# Antibody Fv designs against a Haplochromini reverse transcriptase zinc-binding domain-containing protein

The target was the reverse transcriptase zinc-binding domain-containing protein from Haplochromini.

Target sequence (residues written without a prefix): MAKYRLMADYLCWKCKIEAGTFLHCFWECSLIAPFWKKVVTLLKGWSGLEVPLTPELCLLGDRSHIPRIHNNIFTVVMVGLVTASRIILRHWKTTVHPELKDWIRAMYILILIQV

Starting Fv (heavy chain H: and light chain L:, each numbered sequentially): VH: EVQLVESGAEVKKPGASVKVSCKASGYTYTYSLMHWVRQAPGQRLEWMGWIKLNSGNSKYSQKFQDRVTITRDTSASTAYMELSSLRSEDTAIYYCARFSLKVTRTDDGETFEITFYWGQGTLVTVSS VL: QSALTQPASVSGSPGQSITISCTGTSSGLEYDFLISWFQQHPGKAPKLMLYDVSKRPSGVSSRFSGSKSGNTASLTISGLQAEDEADYYCSSEKEFFELVFGGGTKLTVL

Folding the sequences together gives this model.
């Protein structure tokens, strides 16, 4: 346990500048925040819903800020946010940062399975 | 490796219909769609629609939706494209093309590979 | 009415590098990362050379590479060879797997 904390446990694996807290590594990091912005932008366009760019929604699933007008469309938004989180987690302890193309392909794979 | 074999060339008169077949052979278990794409002489590739062989679900290009029917025979691993009310401008090579996605597990997670294999093409000539 | 614009032709000498562009109209490619490139020799079916902007399928030479900047995708062929003379098409995979093709670029090797 203590040994791997000495291997740069103070710094984010991606930016190497800020402390590697959960909130930083999953949200605030300059290599992560643009990914979330792009994901949310596409989800807004695809769904027509107001999708807040907040950690409460995107990381924690706090849906109190999203209108629940259409069940199927709402599900696509939530699947999109979960998919984005899974992509970040896949590369969490690496220098590799998430790219929008990987998220888009993952969403298209999910659609391909359904049709 | 998937191989796609299309039916032979056809000569049709205006107003007739043509039905082109595309038989898939070779293995891969993947998530896939069969596209139909045509190419008139000296012109670009033009998407007509797709079908998912397993479900039979399909989608058509808006340009062709009133004249094209895409079907399949799951037991024969064969897709069909039928174009009705033929005109001289429908003279083209008609391709089937299979889009496939293969997911591969690695030590670091899952990766995917895309394949996009084309049939040899079927020349359809529409002339009086 | 998304369209993809390619130059009608490009040329190069053996051993050189060439680049073929593919530009969306009305910013159509800005958020399109499902971009493929196909090579078509005369009288032959197209062959997939690149997908998802820059990924090469198995069996495609590493001389073929791809990139995207904003609304423009690019195919680069290094170490140009006579067999590279062909037509090249970009395509974009839209929602529900609809395909949009560029007009094609004829590559001549001089």
């Amino acid at each position: 346990m203590a040994k791997y904390r000495l291997m740069a446990d103070y710094l984010c694996w991606k930016c190497k500048i800020e402390a590697g807290t959960f909130l930083h590594c999953f949200w605030e990091c300059s290599l992560i925040a643009p990914f979330w912005k792009k994901v949310v932008t596409l989800l807004k366009g695809w769904s027509g819903l107001e999708v807040p760019l907040t950690p409460e929604l995107c990381l924690l699933g706090d849906r109190s800020h999203i209108p629940r007008i259409h069940n199927n469309i709402f599900t696509v938004v939530m699947v999109g946010l979960v998919t984005a989180s899974r992509i970040i987690l896949r590369h969490w302890k690496t220098t590799v940062h998430p790219e929008l193309k990987d998220w888009i392909r993952a969403m298209y794979i999910l659609i391909l399975i359904q049709v | 490796e998937v191989q796609l074999v299309e039916s032979g060339a056809e000569v049709k008169k205006p107003g007739a219909s043509v039905k082109v077949s595309c038989k898939a052979s070779g293995y891969t278990y993947t998530y896939s769609l069969m596209h139909w794409v045509r190419q008139a002489p000296g012109q670009r590739l033009e998407w007509m629609g797709w079908i998912k062989l397993n479900s039979g679900n399909s989608k058509y290009s808006q340009k062709f939706q009133d004249r094209v029917t895409i079907t399949r025979d799951t037991s024969a691993s064969t897709a069909y494209m039928e174009l009705s009310s033929l005109r001289s401008e429908d003279t083209a090579i008609y391709y089937c093309a299979r889009f496939s996605l293969k997911v591969t597990r690695t030590d670091d997670g899952e990766t995917f590979e895309i394949t996009f294999y084309w049939g040899q093409g079927t020349l359809v000539t529409v002339s009086s | 009415q998304s369209a993809l614009t390619q130059p009608a032709s490009v040329s190069g000498s053996p051993g050189q590098s060439i680049t073929i562009s593919c530009t969306g109209t009305s910013s159509g490619l800005e958020y399109d990362f499902l971009i493929s490139w196909f090579q078509q020799h005369p009288g032959k079916a197209p062959k997939l050379m690149l997908y998802d902007v820059s990924k090469r399928p198995s069996g495609v030479s590493s001389r073929f590479s791809g990139s995207k900047s904003g609304n423009t995708a690019s195919l680069t062929i290094s170490g140009l060879q006579a067999e590279d003379e062909a037509d090249y098409y970009c395509s974009s995979e839209k929602e529900f797997f609809e395909l949009v093709f560029g007009g094609g670029t004829k590559l001549t090797v001089l």

Every structure and binding outcome here was computed, and none was measured in an experiment.

## Design 1: H:G109Q

H:G109Q had no appreciable effect on predicted binding, and the starting design was kept. Neither glycine nor glutamine at this CDR-H3 position held a lasting contact with the target, so the added amide probably had nothing to engage. Elsewhere, L:F33 lost its contact with I104 at no evident cost.

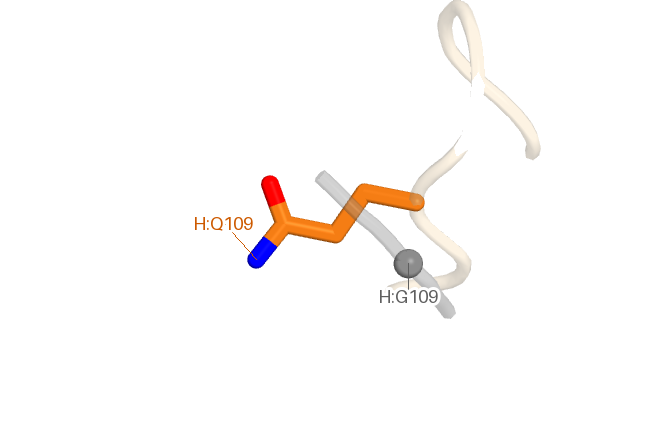
H:G109Q, with the old side chain in gray and the new in orange; target residues, blue in other close-ups, are too distant to be drawn. These views use one predicted model apiece and draw its polar contacts as dashes; only those that persist from model to model count as bonds in the text.

## Design 2: L:Y31N and L:F96G

Due to L:Y31N and L:F96G, the predicted interaction was severely undermined relative to the start. L:Y31 in CDR-L1 had rested against L42 and L100, and L:F96 in CDR-L3 against I111. The variant could not be placed reliably on the target. Removing two aromatic rings from nonpolar contacts was a plausible cause, but their shares could not be separated.

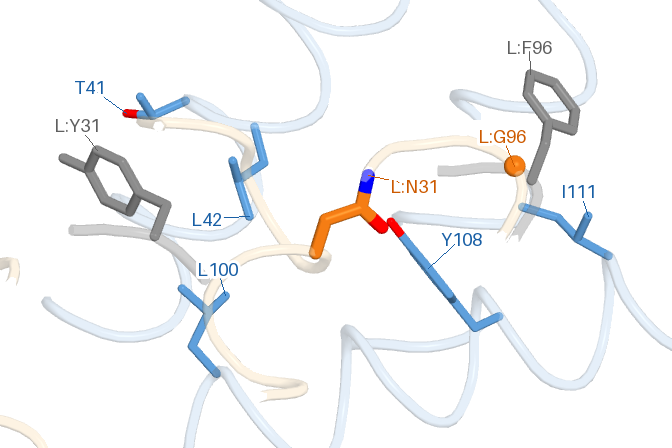
L:Y31N and L:F96G overlaid on the earlier pose, with target T41, L42, L100, Y108 and I111.

## Design 3: L:F33A

Owing to L:F33A, the modelled complex strengthened, and this became the best design so far. The CDR-L1 phenylalanine had contacted L100, K101 and I104, whereas alanine reached only K101. However, L:L34 and L:V53 now also lay against K101, and L:K55 came near it despite their shared positive charge. The bulky ring may have kept its neighbors from settling onto this helix. L:F33A was carried into every later design.

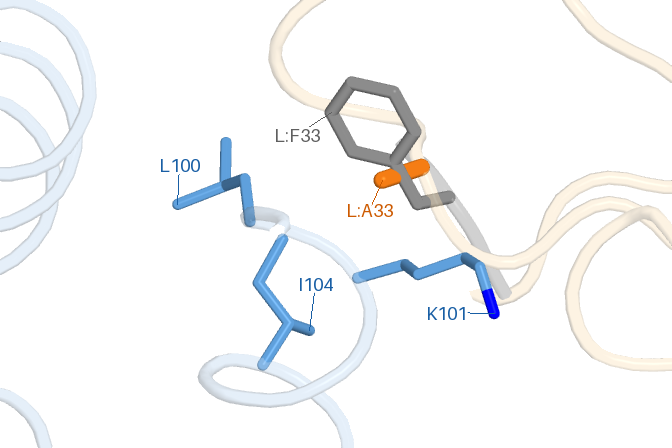
L:F33A with target L100, K101 and I104.

## Design 4: L:D52Q and L:F97L

Our calculations indicated that L:D52Q with L:F97L disfavored complex formation compared with the best design so far. L:D52 in CDR-L2 had formed a salt bridge with R105, while neutral glutamine merely grazed I104. In CDR-L3, leucine retained the contacts of L:F97 with Y108 and L112.

The binder shifted, bringing H:Y31 onto I109 and H:N57 onto V115 while separating H:I114 from R105 and L:L34 from K101. The lost charge pair was a likely contributor, though this design isolated neither replacement.

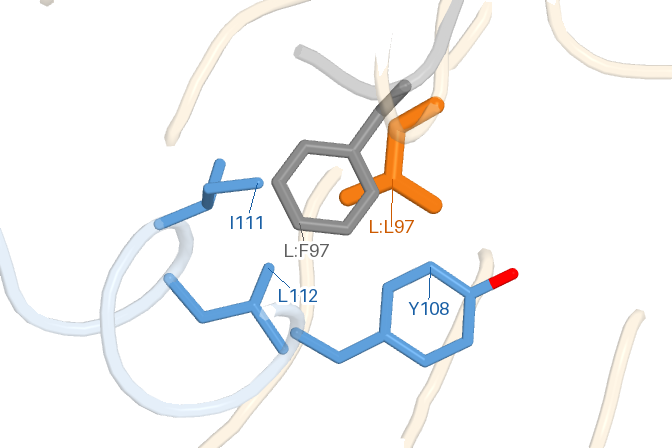
L:F97L with target Y108, I111 and L112, the old binder overlaid on the new pose.

## Design 5: L:Y31F and L:F97L

L:Y31F with L:F97L was unfavorable for predicted binding, and both were dropped. L:Y31 had touched K38, T41, L42 and L100. Without its hydroxyl, the ring kept the two leucines and lost the two polar partners. L:L97 again met Y108 and L112, and L:K55 moved away from K101. The setback could have come from the missing hydroxyl, the smaller CDR-L3 side chain or both.

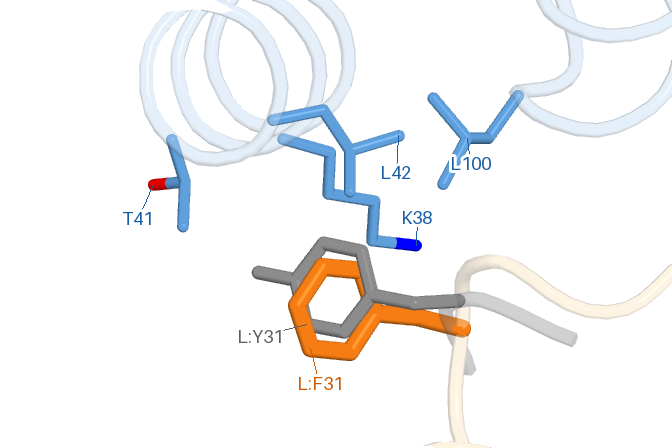
L:Y31F with target K38, T41, L42 and L100.

## Design 6: L:D52Q

Due to L:D52Q alone, the computed interaction was greatly undermined. The salt bridge to R105 gave way to glancing contacts with I104 and Y108, and the binder moved. H:K52 traded its hydrogen bonds to the backbone of L112 and V115 for bonds to that of I111 and Q114.

This suggested that the aspartate's charge helped hold the Fv in register. The loss exceeded that in design 4, which also carried L:F97L, and the contacts did not explain the difference.

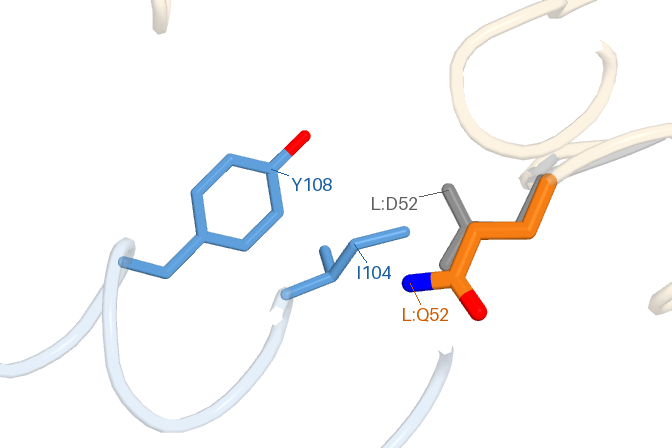
L:D52Q with target I104 and Y108, the old binder overlaid on the new pose.

## Design 7: H:S55D

With H:S55D, the modelled complex stayed about as strong as before, and serine was retained. This CDR-H2 serine had only brushed V115, and aspartate brushed Q114 and V115. Nearby, H:K52 moved a backbone hydrogen bond from V115 to Q114 and leaned on L112 instead of V115. The end of the target chain seemed to accept either arrangement.

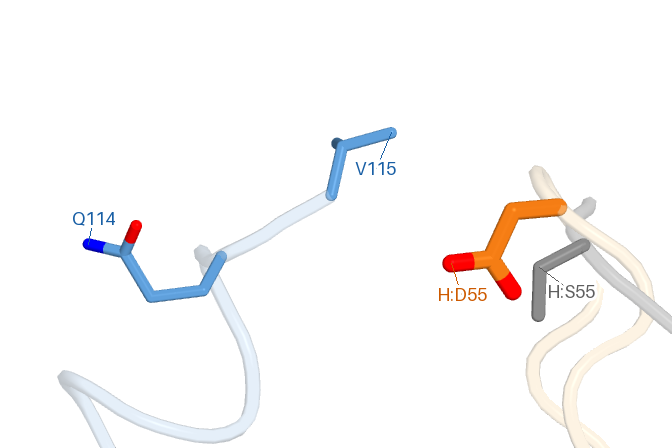
H:S55D with target Q114 and V115.

## Design 8: H:L33I

Our calculations indicated that H:L33I was roughly neutral toward complex formation, so it was not adopted. Both isomers at this CDR-H1 position sat against L112, which apparently tolerated different branching in a nonpolar side chain of the same size. H:F99 gained a contact with R105, L:E95 lost one with Y108, and H:K52 again switched from V115 to Q114.

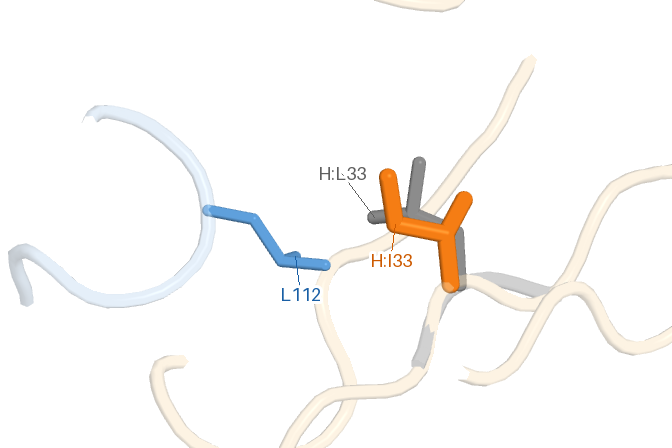
H:L33I with target L112.

## Design 9: H:K52H and H:F99L

H:K52H with H:F99L was highly unfavorable for predicted binding. H:K52 in CDR-H2 had hydrogen-bonded to the backbone of L112 and V115 and lain against V115, while H:F99 in CDR-H3 only skimmed R105 and L112. No dependable arrangement emerged for the variant. Histidine is shorter than lysine and mostly uncharged, so it may have missed those backbone oxygens, but it was not tested alone.

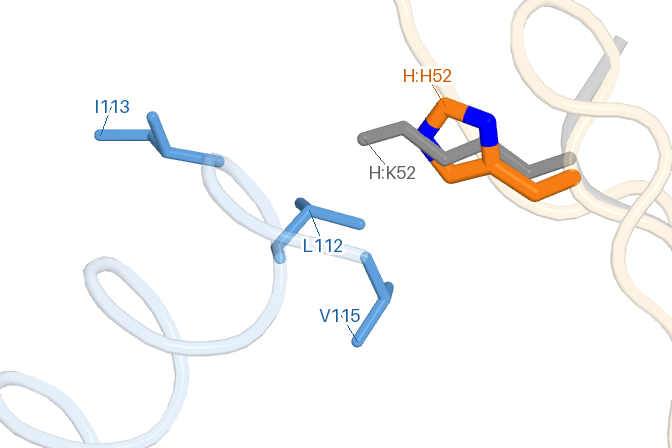
H:K52H overlaid on the earlier pose, with target L112, I113 and V115.

## Design 10: H:Y31K

After H:Y31K, the predicted interaction was essentially undisturbed, and the best design so far stood. The CDR-H1 tyrosine had covered L112 and I113. Lysine kept I113, presumably through its hydrocarbon stem, and H:K52 picked up L112. Across the interface, L:L29 gained K38 and T41 as L:Y31 released K38 and L42. These exchanges may have balanced out.

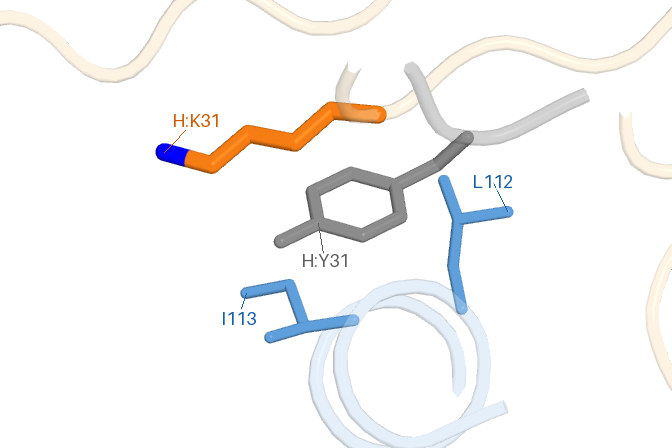
H:Y31K with target L112 and I113.

## Design 11: H:F99M and L:F96L

With H:F99M and L:F96L, the modelled complex held about as well as before, and neither was carried forward. Methionine lost the faint contacts of H:F99 with R105 and L112, and leucine only grazed I111, where L:F96 had rested. H:L101 also left L112. Neither ring appeared essential when a sizable nonpolar side chain remained, which pointed tentatively to H:K52H as the main problem in design 9.

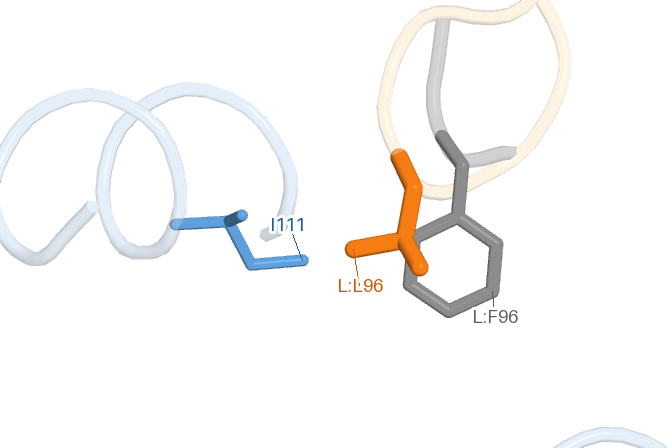
L:F96L with target I111.

## Design 12: L:L34G

Our calculations indicated that L:L34G strongly disfavored complex formation. This CDR-L1 leucine had nestled among K101, I104, R105 and Y108, which line one face of a target helix. With glycine, the binding geometry became uncertain. Deleting the side chain probably emptied a central packing site and may also have loosened the loop.

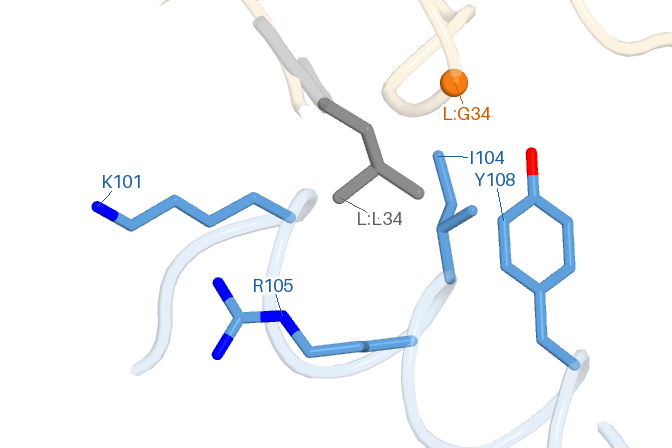
L:L34G with target K101, I104, R105 and Y108.

## Design 13: L:D52E

L:D52E was very unfavorable for predicted binding. Aspartate had paired with R105, but the glutamate variant had no trustworthy placement on the target. Glutamate keeps the charge and adds one methylene, so charge alone was evidently insufficient. Since glutamine is similarly long and also fared badly, the site seemed to require aspartate's short reach.

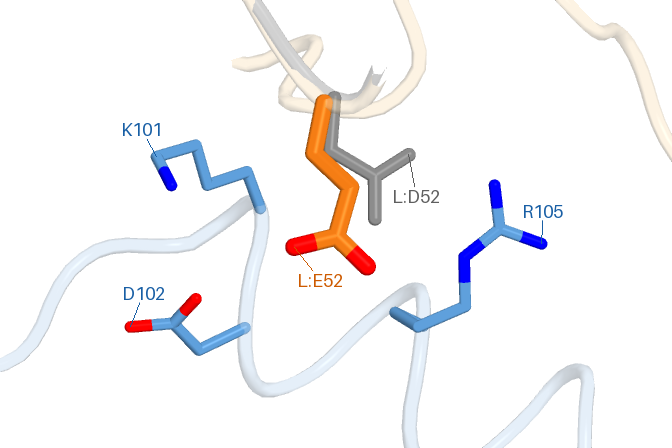
L:D52E overlaid on the earlier pose, with target K101, D102 and R105.

## Design 14: L:F97L

Due to L:F97L alone, the computed interaction was undermined. Leucine contacted Y108 and L112 just as phenylalanine had, although L:E95 lost Y108 and H:K52 gained contacts with L112 and the I111 backbone. A broad aromatic ring may cover these same partners more fully. This replacement could account for the loss in design 5, leaving the effect of L:Y31F unresolved.

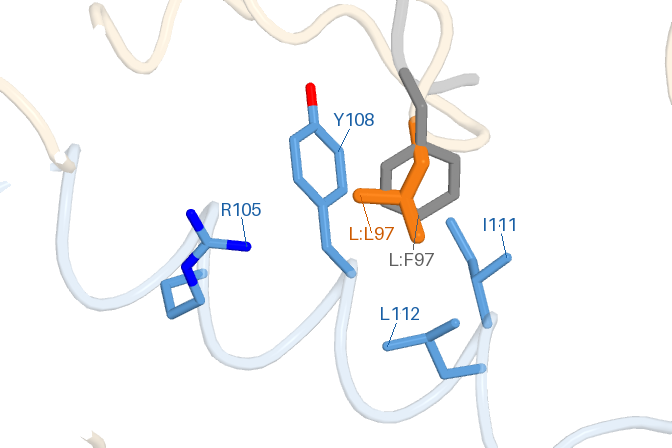
L:F97L with target R105, Y108, I111 and L112.

## Design 15: L:S54Y and L:F97N

Owing to L:S54Y and L:F97N, the modelled complex weakened sharply. L:S54 in CDR-L2 had scarcely reached K101, while L:F97 had lain on Y108 and L112. The new contacts could not be assigned with confidence. As even leucine had been a poor substitute for L:F97, a small polar asparagine plausibly suited that patch still less, though the bulky tyrosine may have contributed.

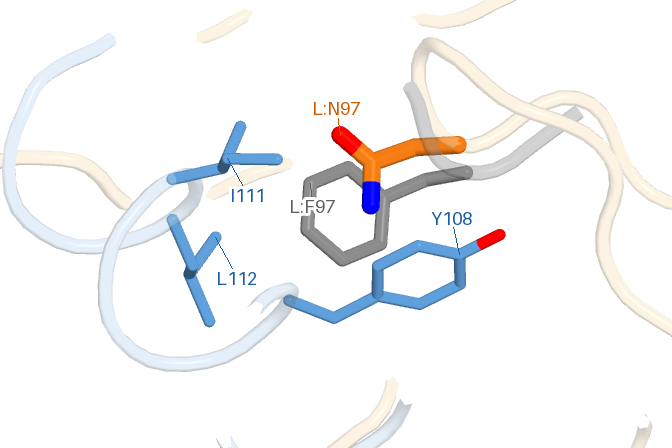
L:F97N overlaid on the earlier pose, with target Y108, I111 and L112.

## Design 16: L:K55R and L:E93Y

Our calculations indicated that L:K55R with L:E93Y heavily disfavored complex formation. L:E93 in CDR-L3 had made a second salt bridge to R105 and touched Y108, and L:K55 in CDR-L2 had sat near the like-charged K101. The variant found no convincing position. Tyrosine removed an acidic partner of R105, while arginine preserved the positive charge. The former seemed the likelier cause, but neither was isolated.

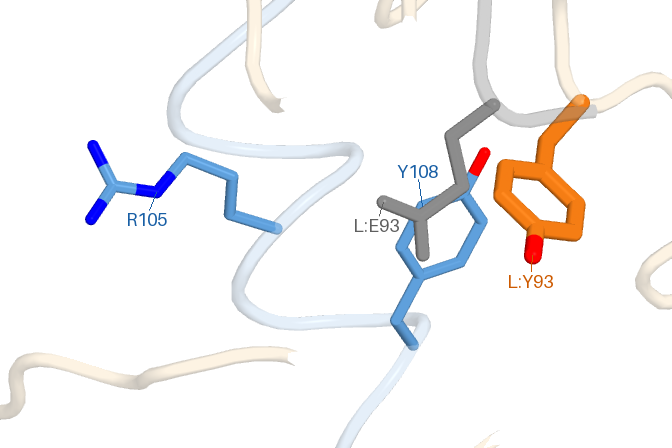
L:E93Y with target R105 and Y108.

## Design 17: H:L101F and L:S54E

H:L101F with L:S54E was highly favorable for predicted binding, and both were kept. In CDR-H3, leucine had contacted I109 and L112, whereas phenylalanine spanned I109 and I113. In CDR-L2, glutamate turned a marginal contact with K101 into a salt bridge. H:F112 gained A106 and L:L29 gained K38, while H:Y31 left L112 and H:I114 left R105.

A larger nonpolar surface suited the two isoleucines, and an acid complemented the lysine, but the gain could not be divided between them.

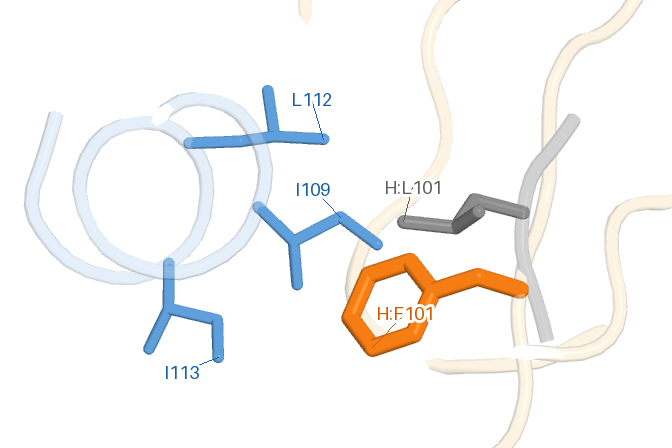
H:L101F with target I109, L112 and I113.

## The Fv with L:F33A, H:L101F and L:S54E

Design 17 was the best overall. It was predicted to bind far better than the start, with moderate confidence in its modelled interface.

Final sequence: VH: EVQLVESGAEVKKPGASVKVSCKASGYTYTYSLMHWVRQAPGQRLEWMGWIKLNSGNSKYSQKFQDRVTITRDTSASTAYMELSSLRSEDTAIYYCARFSFKVTRTDDGETFEITFYWGQGTLVTVSS VL: QSALTQPASVSGSPGQSITISCTGTSSGLEYDALISWFQQHPGKAPKLMLYDVEKRPSGVSSRFSGSKSGNTASLTISGLQAEDEADYYCSSEKEFFELVFGGGTKLTVL

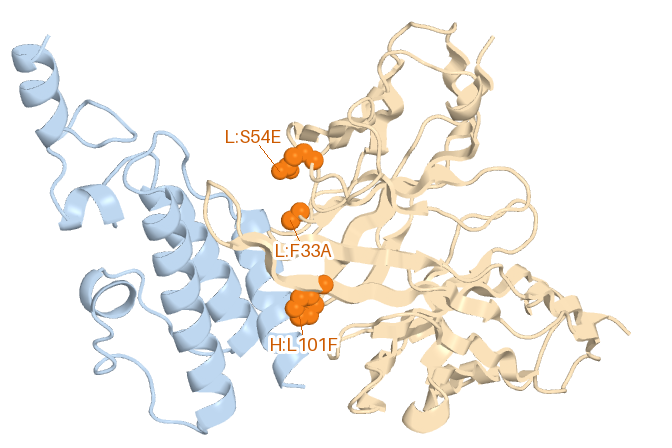
The whole final complex, with the target in pale blue, the binder in pale orange and the side chains changed from the start as orange spheres.

## What the predictions favored for this target

The predictions favored acidic side chains facing the basic residues of the target's last helix. R105 paired with L:D52 and L:E93, and K101 with L:E54. The final model added salt bridges from H:E110 to R86 and from L:K55 to D102, and hydrogen bonds from L:E30 to W46 and Y108, though their importance was not tested.

Along the same helix, the models favored nonpolar packing: leucine at L:34 against I104 and Y108, phenylalanine at L:97 against Y108 and L112, and a small alanine at L:33. Phenylalanine at H:101 covered I109 and I113, but was supported only jointly with L:E54. Lysine at H:52 held the backbone at the target's end and seemed worth retaining. H:31, H:33, H:55, H:99, H:109 and L:96 each tolerated a replacement without benefit.

The predictions argued against lengthening L:D52, even with its charge intact, removing the side chain of L:L34, or shrinking L:F97. Evidence from paired replacements also cautioned against giving up L:E93 or H:K52, or stripping the rings from L:Y31 and L:F96 together.